# Minibinder variants against a putative GntR family regulator

The target is a putative GntR family transcriptional regulator from Amycolatopsis.

Target sequence: MIAAQIRRRIDDGELKPGDRVPSIRKIEVEWQVAHATATKALSILRAEGLVEGIAGSGTVVAGGPGDRVARGNPRERIVRAAIEIADADGLDAVSMRAIADRLHGAAMSIYHHVKGRSELVVLMAETALAGVVPVDDAPHGRSRLESAAQSLWRAYRRHPWLARLGLDALRSVSPMVEYKEYVKCELIGRGADPVAVLRYHLLLHGLVRGLVANLFGEESASGASWWFDGEEKDLANEADDIFALGLRGLLDGLASGRVNKAKGRETR

Starting binder: SAQEQRDYQQFKRMLRRAVREGEQDNAVSVLEDLFDVYRKLVAGGEGDDEDFEAGVEEAYSGAPPRLAERLRRKLARLRAAA

The predicted pose of the binder on its target:
Amino acid sequence: MIAAQIRRRIDDGELKPGDRVPSIRKIEVEWQVAHATATKALSILRAEGLVEGIAGSGTVVAGGPGDRVARGNPRERIVRAAIEIADADGLDAVSMRAIADRLHGAAMSIYHHVKGRSELVVLMAETALAGVVPVDDAPHGRSRLESAAQSLWRAYRRHPWLARLGLDALRSVSPMVEYKEYVKCELIGRGADPVAVLRYHLLLHGLVRGLVANLFGEESASGASWWFDGEEKDLANEADDIFALGLRGLLDGLASGRVNKAKGRETR
Amino acid sequence: SAQEQRDYQQFKRMLRRAVREGEQDNAVSVLEDLFDVYRKLVAGGEGDDEDFEAGVEEAYSGAPPRLAERLRRKLARLRAAA
Repeated sequence: MIAAQIRRRIDDGELKPGDRVPSIRKIEVEWQVAHATATKALSILRAEGLVEGIAGSGTVVAGGPGDRVARGNPRERIVRAAIEIADADGLDAVSMRAIADRLHGAAMSIYHHVKGRSELVVLMAETALAGVVPVDDAPHGRSRLESAAQSLWRAYRRHPWLARLGLDALRSVSPMVEYKEYVKCELIGRGADPVAVLRYHLLLHGLVRGLVANLFGEESASGASWWFDGEEKDLANEADDIFALGLRGLLDGLASGRVNKAKGRETR
Repeated sequence: SAQEQRDYQQFKRMLRRAVREGEQDNAVSVLEDLFDVYRKLVAGGEGDDEDFEAGVEEAYSGAPPRLAERLRRKLARLRAAA
């Protein structure tokens, strides 16, 4: 409770980076608690990277001028640890216990910052997909669609556990909502109707998730070997080339309808 | 230990809350943490399987049948792995 109140004041901007937080003695008086309780409250905030000790000056809000943020906020550290576990051992290995062990803390401390596993998975996806919308330096048209598709592929390639999230789960993931709009606007600008936009998303996400699941997913270890004559590891080494082949086919298929329209426009 | 006993009671409350609110994945995750602290208490001589199993089952006693079955299967897997 005490740590949560001080955390709220930091989050609300009442306490700014470099500002002093209440001393142990002030906490004891203000909340009517024992010394050990006040000390524990500050140690929780310090472990979360929200405050730091300054010799002779007491405890201050972390992230003062000129310094990097100590280790980022606690949720960011929890989410990064979860992603590292999922990247290495798969999504099923992500547990509050595993995260706490990696962060040298207790599982209960993780629950101070996330409501539970469902919220954590959404936060992991938000972080993993944060850069999925390309920086807009490609010309409009095929180049932007290709850049957007490659960006999506790279995110799933780096974080194969994303393929276990269904398309419905991604509606809660802000970067993916932005990505969907980015691609939709580009397709509409090329004359796509609403059905063509939906088909493109379905095919692109099917290609990305299917390749990742077949080449890097836990399922590939059990059933897919039969289909690939045991060559799935060699194919995984060519995954980027296989994706590029599939993407070229998808974009060429889209262009067949547009080439007919573009030819009409070119004759003018 | 006293801390482990406090954590056990807190995880039980969290499991009850997740069940009441229909948060199935959260309930399964909390059950895993509850089992972990239970193992530590048993290793330290502070309980036995029947007492903790009864307490765990009490914590999800209001769950819909499908969630209750999912939690029972999870507990069985945790016991088998221990």

All structures here are computed rather than measured, and each change in binding reflects how a structure prediction model rates that variant's interface.

Variant 1. Q3->W / D33->E. Binder Q3, in helix 1, has no regular partner on the target, while D33, in helix 2, hydrogen bonds to target Y111. The calculation disfavors the pair, and the starting design remains the parent. The model cannot place this variant with confidence, so there are no new contacts to read. Glutamate keeps the charge but adds a methylene, which may carry the carboxylate past the tyrosine hydroxyl. The bulky tryptophan could also be responsible.

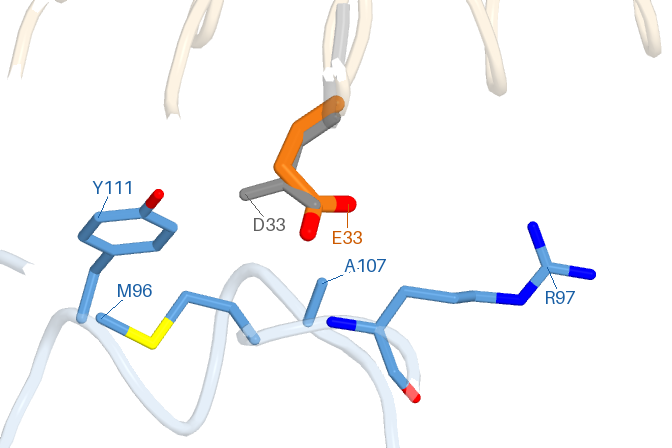
D33->E, with the variant laid onto the parent's pose near target M96, R97, A107 and Y111; the old side chain is gray, the new one orange and the target's residues blue. Dashes in these pictures mark polar contacts in a single prediction; the text counts only contacts that most of the models share.

Variant 2. E32->Q / Y60->E. Binder E32, in helix 2, only grazes target S95, and Y60, in helix 3, makes no lasting contact. This variant is strongly favored by the calculation and becomes the parent. Q32 now lies against target R97, and binder D7 picks up a contact with target M108. E60 stays out of the interface. The neutral amide may settle more easily beside S95 and R97 than the carboxylate did, but an indirect effect of E60 on the binder's fold or charge cannot be excluded.

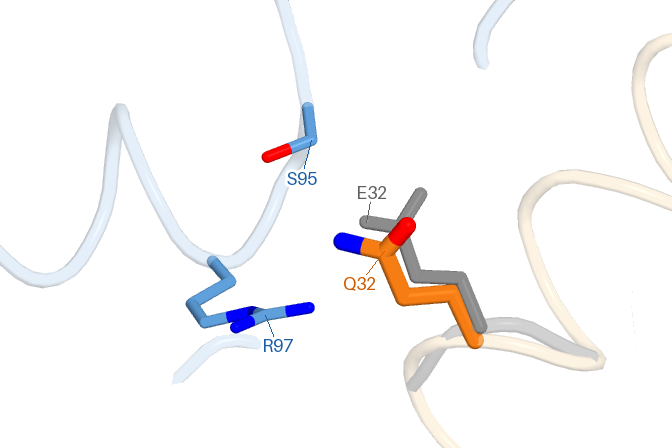
E32->Q, shown with target S95 and R97.

Variant 3. F11->M / V30->L / D33->S. In the parent, F11 of helix 1 rests on target A107, M108 and Y111. V30 of helix 2 touches Y111, and D33 contacts M96 and Y111, hydrogen bonding to the latter. The calculation strongly disfavors the combination, and it is dropped. No reliable binding geometry emerges. All three mutations alter the surroundings of one tyrosine: methionine gives up a flat ring, leucine needs more room than valine, and serine may be too short for the hydrogen bond. Their separate costs are unknown.

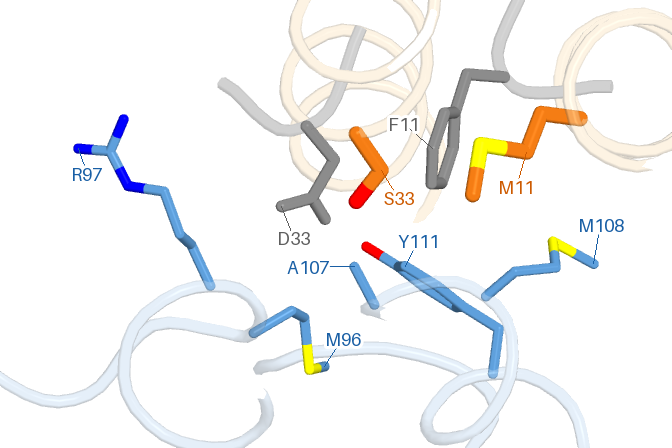
D33->S and F11->M, shown with target M96, R97, A107, M108 and Y111.

Variant 4. S29->D. Binder S29, in helix 2, sits against target R117. The mutation is strongly disfavored by the calculation, so the parent stands. The model no longer settles on a trustworthy complex. An acid beside an arginine looks attractive, but D29 is also one helical turn from the binder's own D33. Two carboxylates so close together may repel each other or compete for the hydroxyl of target Y111.

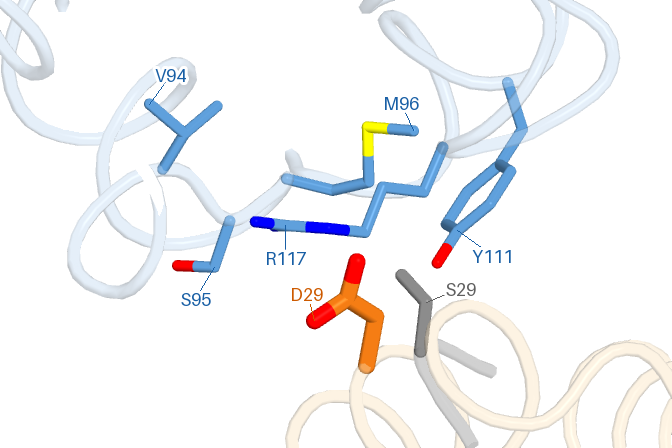
S29->D, shown with target V94, S95, M96, Y111 and R117.

Variant 5. F11->L. This changes only the helix 1 phenylalanine that spans target A107, M108 and Y111. The calculation disfavors leucine, and F11 is retained. L11 reaches M108 alone, and nearby binder M14 loses its own contact with M108. Hydrophobicity by itself appears insufficient here. The broad aromatic ring probably covers a patch that a smaller, branched side chain cannot, and may help hold M14 in place.

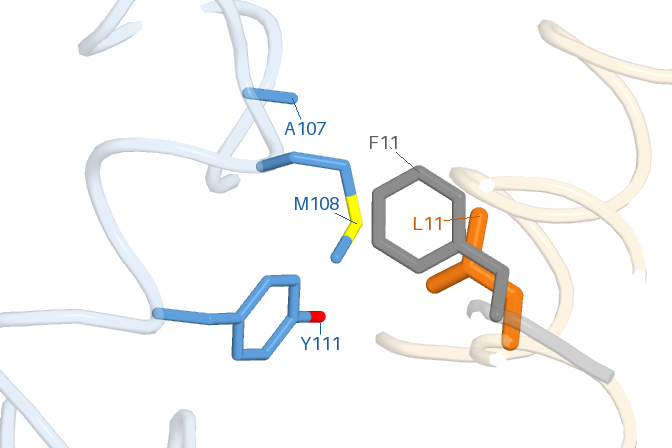
F11->L, shown with target A107, M108 and Y111.

Variant 6. Q32->R. The parent's Q32 leans on target R97. Arginine is heavily disfavored by the calculation and is not kept. The binder's placement becomes uncertain, so the explanation rests on chemistry alone. The mutation puts a long, positively charged side chain next to a target arginine, where repulsion is likely. It could also compete with R97 for binder D36, which forms a salt bridge to that residue.

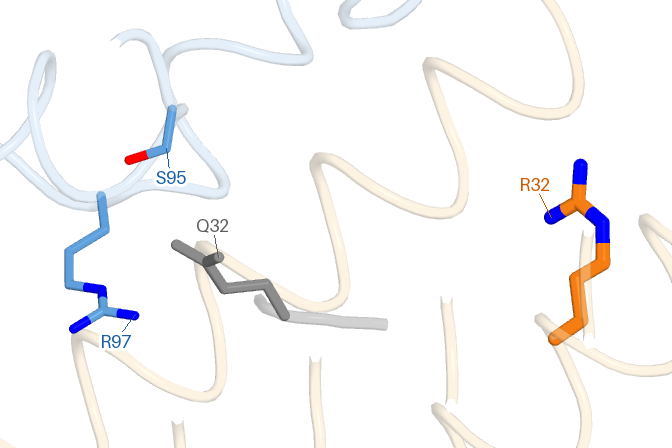
Q32->R, with the variant laid onto the parent's pose beside target S95 and R97.

Variant 7. N26->D. Binder N26, early in helix 2, touches target G116 and hydrogen bonds to the backbone of R117 and S118, with a further bond to the S118 side chain. The calculation favors aspartate, and this variant takes over as parent. D26 makes the same contacts, so the gain may lie in their quality. R117 and S118 begin a target helix, where exposed backbone NH groups and a partial positive charge typically suit a carboxylate. Aspartate supplies that charge with almost no change in shape.

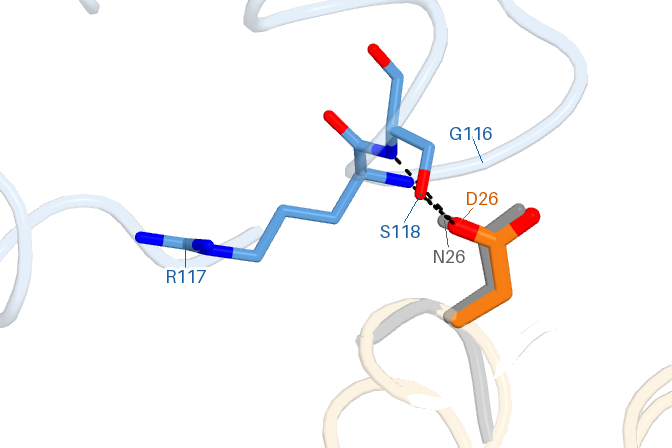
N26->D, with the old binder laid onto the new pose at target G116, R117 and S118.

Variant 8. M14->H / Q32->I. Binder M14, in helix 1, lies across target M108 and Y111, and Q32 contacts R97. Together the mutations are strongly disfavored by the calculation, leaving the parent unchanged. The predicted complex is too uncertain to assign contacts. Histidine brings a rigid, polar ring to a largely nonpolar patch, while isoleucine removes an amide from a polar site. Either mismatch could account for the result.

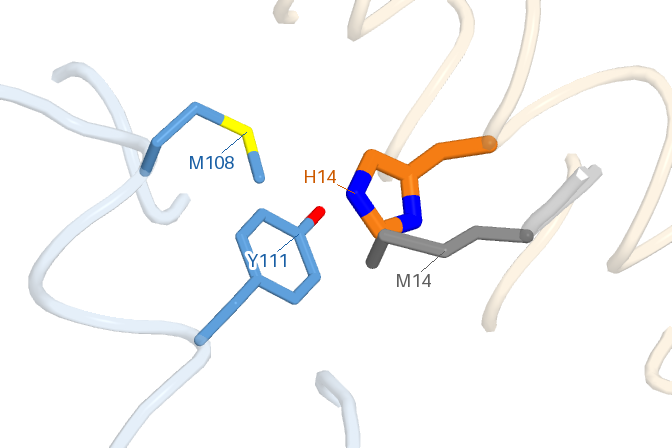
M14->H, shown with target M108 and Y111.

Variant 9. R6->N / Q10->Y. Both positions are in binder helix 1, where R6 has no consistent target contact and Q10 touches M108. The calculation comes out strongly against this variant, which is set aside. Y10 still touches M108, and N6 remains without a partner, so the contacts do not explain the loss. The tyrosine may be too bulky for this edge of the interface, or asparagine may weaken the helix, since it is a poorer helix former than arginine.

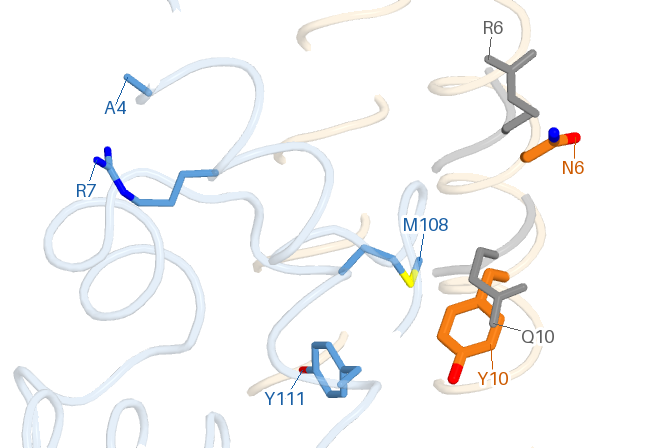
Q10->Y and R6->N, shown with target A4, R7, M108 and Y111.

Variant 10. D33->N. The parent's D33 contacts target M96 and Y111 and hydrogen bonds to the tyrosine. Swapping its acid for an amide is strongly disfavored by the calculation, and the parent keeps D33. The model finds no dependable way to dock the variant. Because the two side chains are nearly the same size, charge is the likely issue. With serine at position 29, D33 is the only carboxylate next to the Y111 hydroxyl, and an amide is a weaker hydrogen bond acceptor.

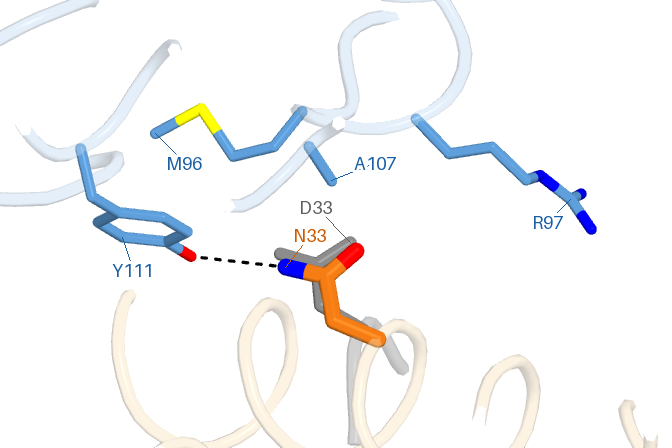
D33->N, shown with target M96, R97, A107 and Y111.

Variant 11. S29->D. The mutation from variant 4 is now made in the parent carrying D26, where S29 still touches target R117. Again the calculation strongly disfavors it, and it is not carried forward. This time the contacts can be read: D29 keeps the R117 contact and adds a hydrogen bond to Y111. An extra bond therefore does not guarantee better predicted binding. D33 is still present, and crowding two negative charges around one tyrosine may cost more than the bond returns.

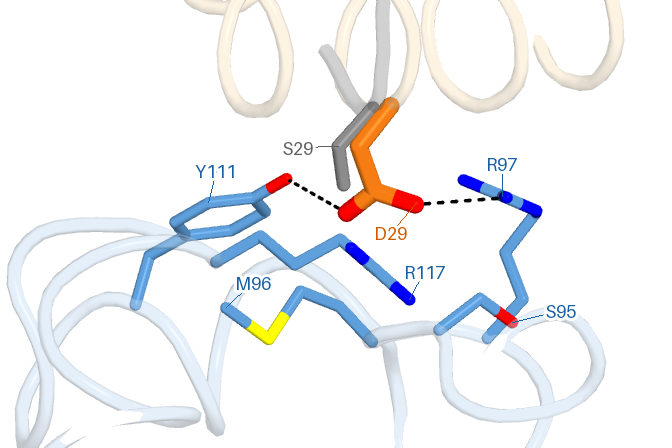
S29->D, shown with target S95, M96, R97, Y111 and R117.

Variant 12. Q32->E / D33->T / G55->I. Binder Q32 contacts target R97, D33 contacts M96 and hydrogen bonds to Y111, and G55, in helix 3, has no stable target partner. The set is strongly disfavored by the calculation and discarded. E32 still lies against R97, though without a salt bridge, and I55 does not engage the target. T33 touches Y111 but loses both the hydrogen bond and the M96 contact. That is the most visible damage, although reversing the earlier change at 32 or adding bulk at 55 could also contribute.

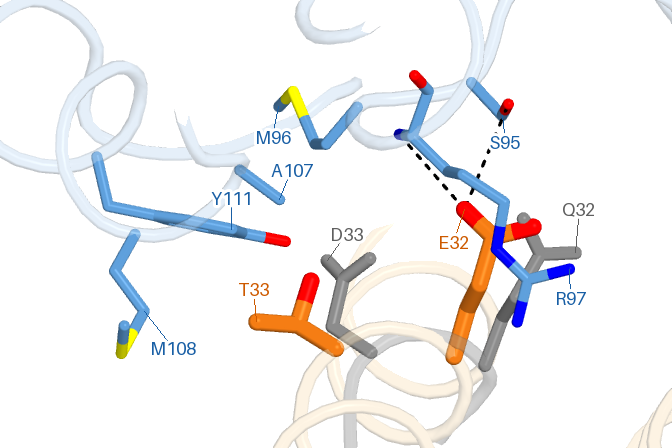
D33->T and Q32->E, shown with target S95, M96, R97, A107, M108 and Y111.

Variant 13. D7->M. Binder D7, in helix 1, sits against target M108. The calculation disfavors methionine by a wide margin, so D7 stays. M7 touches the same target residue and gains no others, which leaves the result unexplained by contacts. Pairing two methionines might seem the better match, but the aspartate may be useful for its charge or for its short, polar side chain at a partly exposed position.

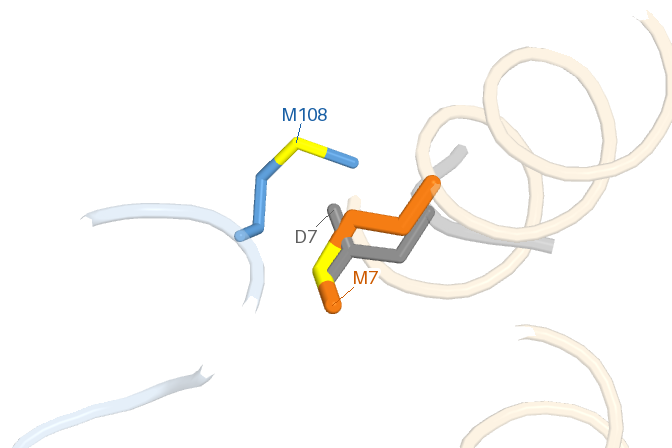
D7->M, shown with target M108.

Variant 14. E23->N / S29->D / D33->N. Binder E23, in the loop before helix 2, just brushes target S118. S29 touches R117, and D33 contacts M96 and hydrogen bonds to Y111. The calculation favors this variant, making it the new parent. N23 hydrogen bonds to S118. D29 contacts S95, M96 and R117 and hydrogen bonds to both the M96 backbone and Y111, while N33 keeps the bond to Y111 but loses M96.

S29->D and D33->N were each strongly disfavored alone, so their effects depend on context. A plausible reading is that the site suits one carboxylate, and that together they move it from 33 to 29, where it has more partners. The contribution of N23 cannot be separated from theirs.

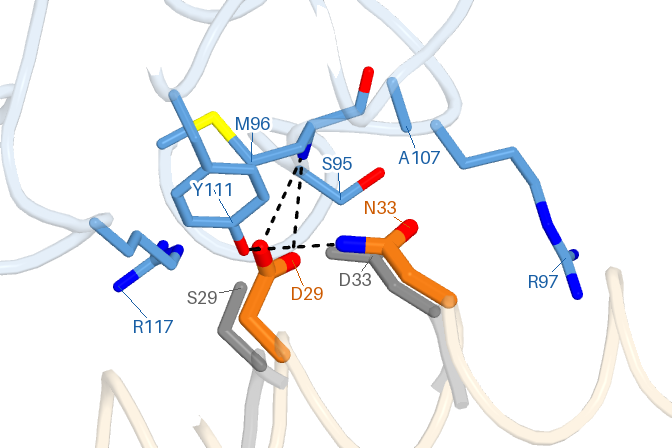
S29->D and D33->N, shown with target S95, M96, R97, A107, Y111 and R117.

Variant 15. D7->K / D36->N. Binder D7 touches target M108, and D36, in helix 2, forms a salt bridge with R97. These mutations are strongly disfavored by the calculation, and the parent holds. The model gives no credible arrangement of the two chains. Asparagine cannot maintain the salt bridge, and lysine reverses the charge at position 7. Both make the binder less negative against a site bordered by arginines, though neither is tested alone.

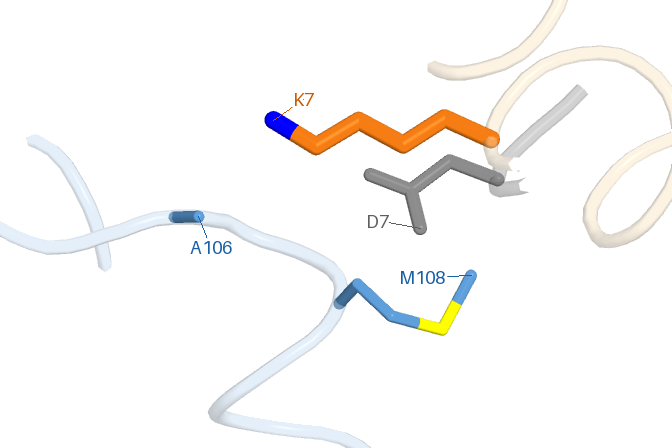
D7->K, shown with target A106 and M108.

Variant 16. Q10->L / D26->K. Binder Q10 contacts target M108, while D26 touches G116 and hydrogen bonds to the R117 and S118 backbone and the S118 side chain. The calculation weighs heavily against the pair, and it is not adopted. The binding mode is left unresolved. Lysine is the likelier cause, since it cannot accept hydrogen bonds from backbone NH groups and brings positive charge toward R117. Leucine at 10 may also play a part.

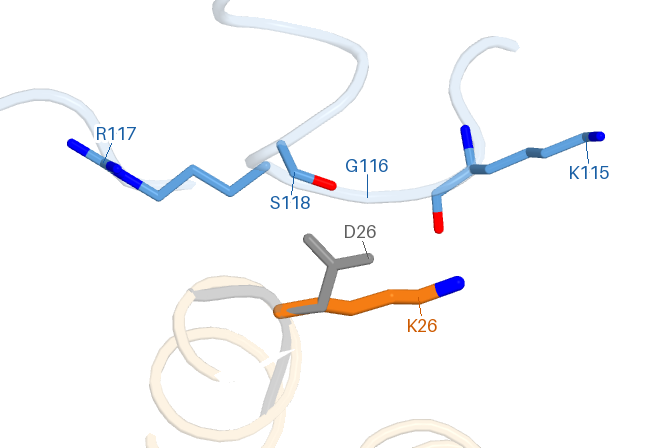
D26->K, with the variant laid onto the parent's pose near target K115, G116, R117 and S118.

The best design overall is variant 14, which carries E23->N / N26->D / S29->D / E32->Q / D33->N / Y60->E. The calculation strongly favors it over the starting design, and its interface is predicted with confidence.

Final binder: SAQEQRDYQQFKRMLRRAVREGNQDDAVDVLQNLFDVYRKLVAGGEGDDEDFEAGVEEAESGAPPRLAERLRRKLARLRAAA

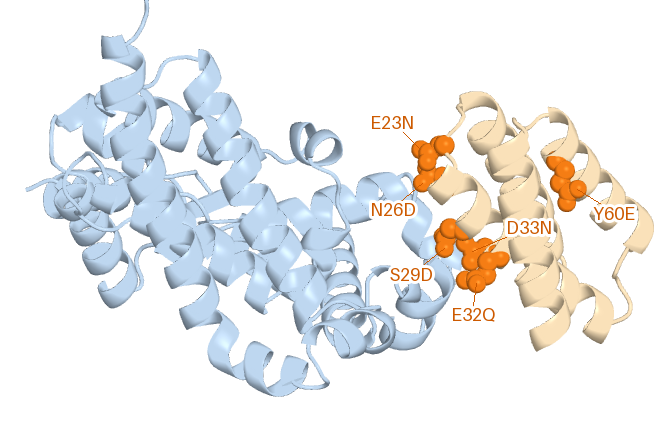
The whole final complex, with the target pale blue, the binder pale orange and the side chains that differ from the start as orange spheres.

Against this target, the predictions favor a compact nonpolar patch beside a carefully spaced set of acids and amides. Binder F11 and M14 cover target M108 and Y111, with V30 also against the tyrosine. Position 11 does better with an aromatic ring than with leucine, and the evidence for keeping M14 and V30 comes only from combined mutations. D7 and Q10 flank M108, and no replacement tried at either belongs to a favored variant.

On the polar side, the predictions favor aspartate at binder position 26, facing the backbone of target R117 and S118. In the final model, N23 adds a hydrogen bond to S118, and D25 and D36 form salt bridges with R117 and R97, respectively. A neutral glutamine at 32 touches R97 and hydrogen bonds to S95. Near Y111, the preferred arrangement appears to be one acid between positions 29 and 33, with D29 and N33 in the best design.

The changes to avoid, as predicted, are acids at both 29 and 33 or at neither, and a positive charge at 32 and probably at 26 or 7. Positions 29 and 33 are best varied together, since single mutations there can hide a favorable combination.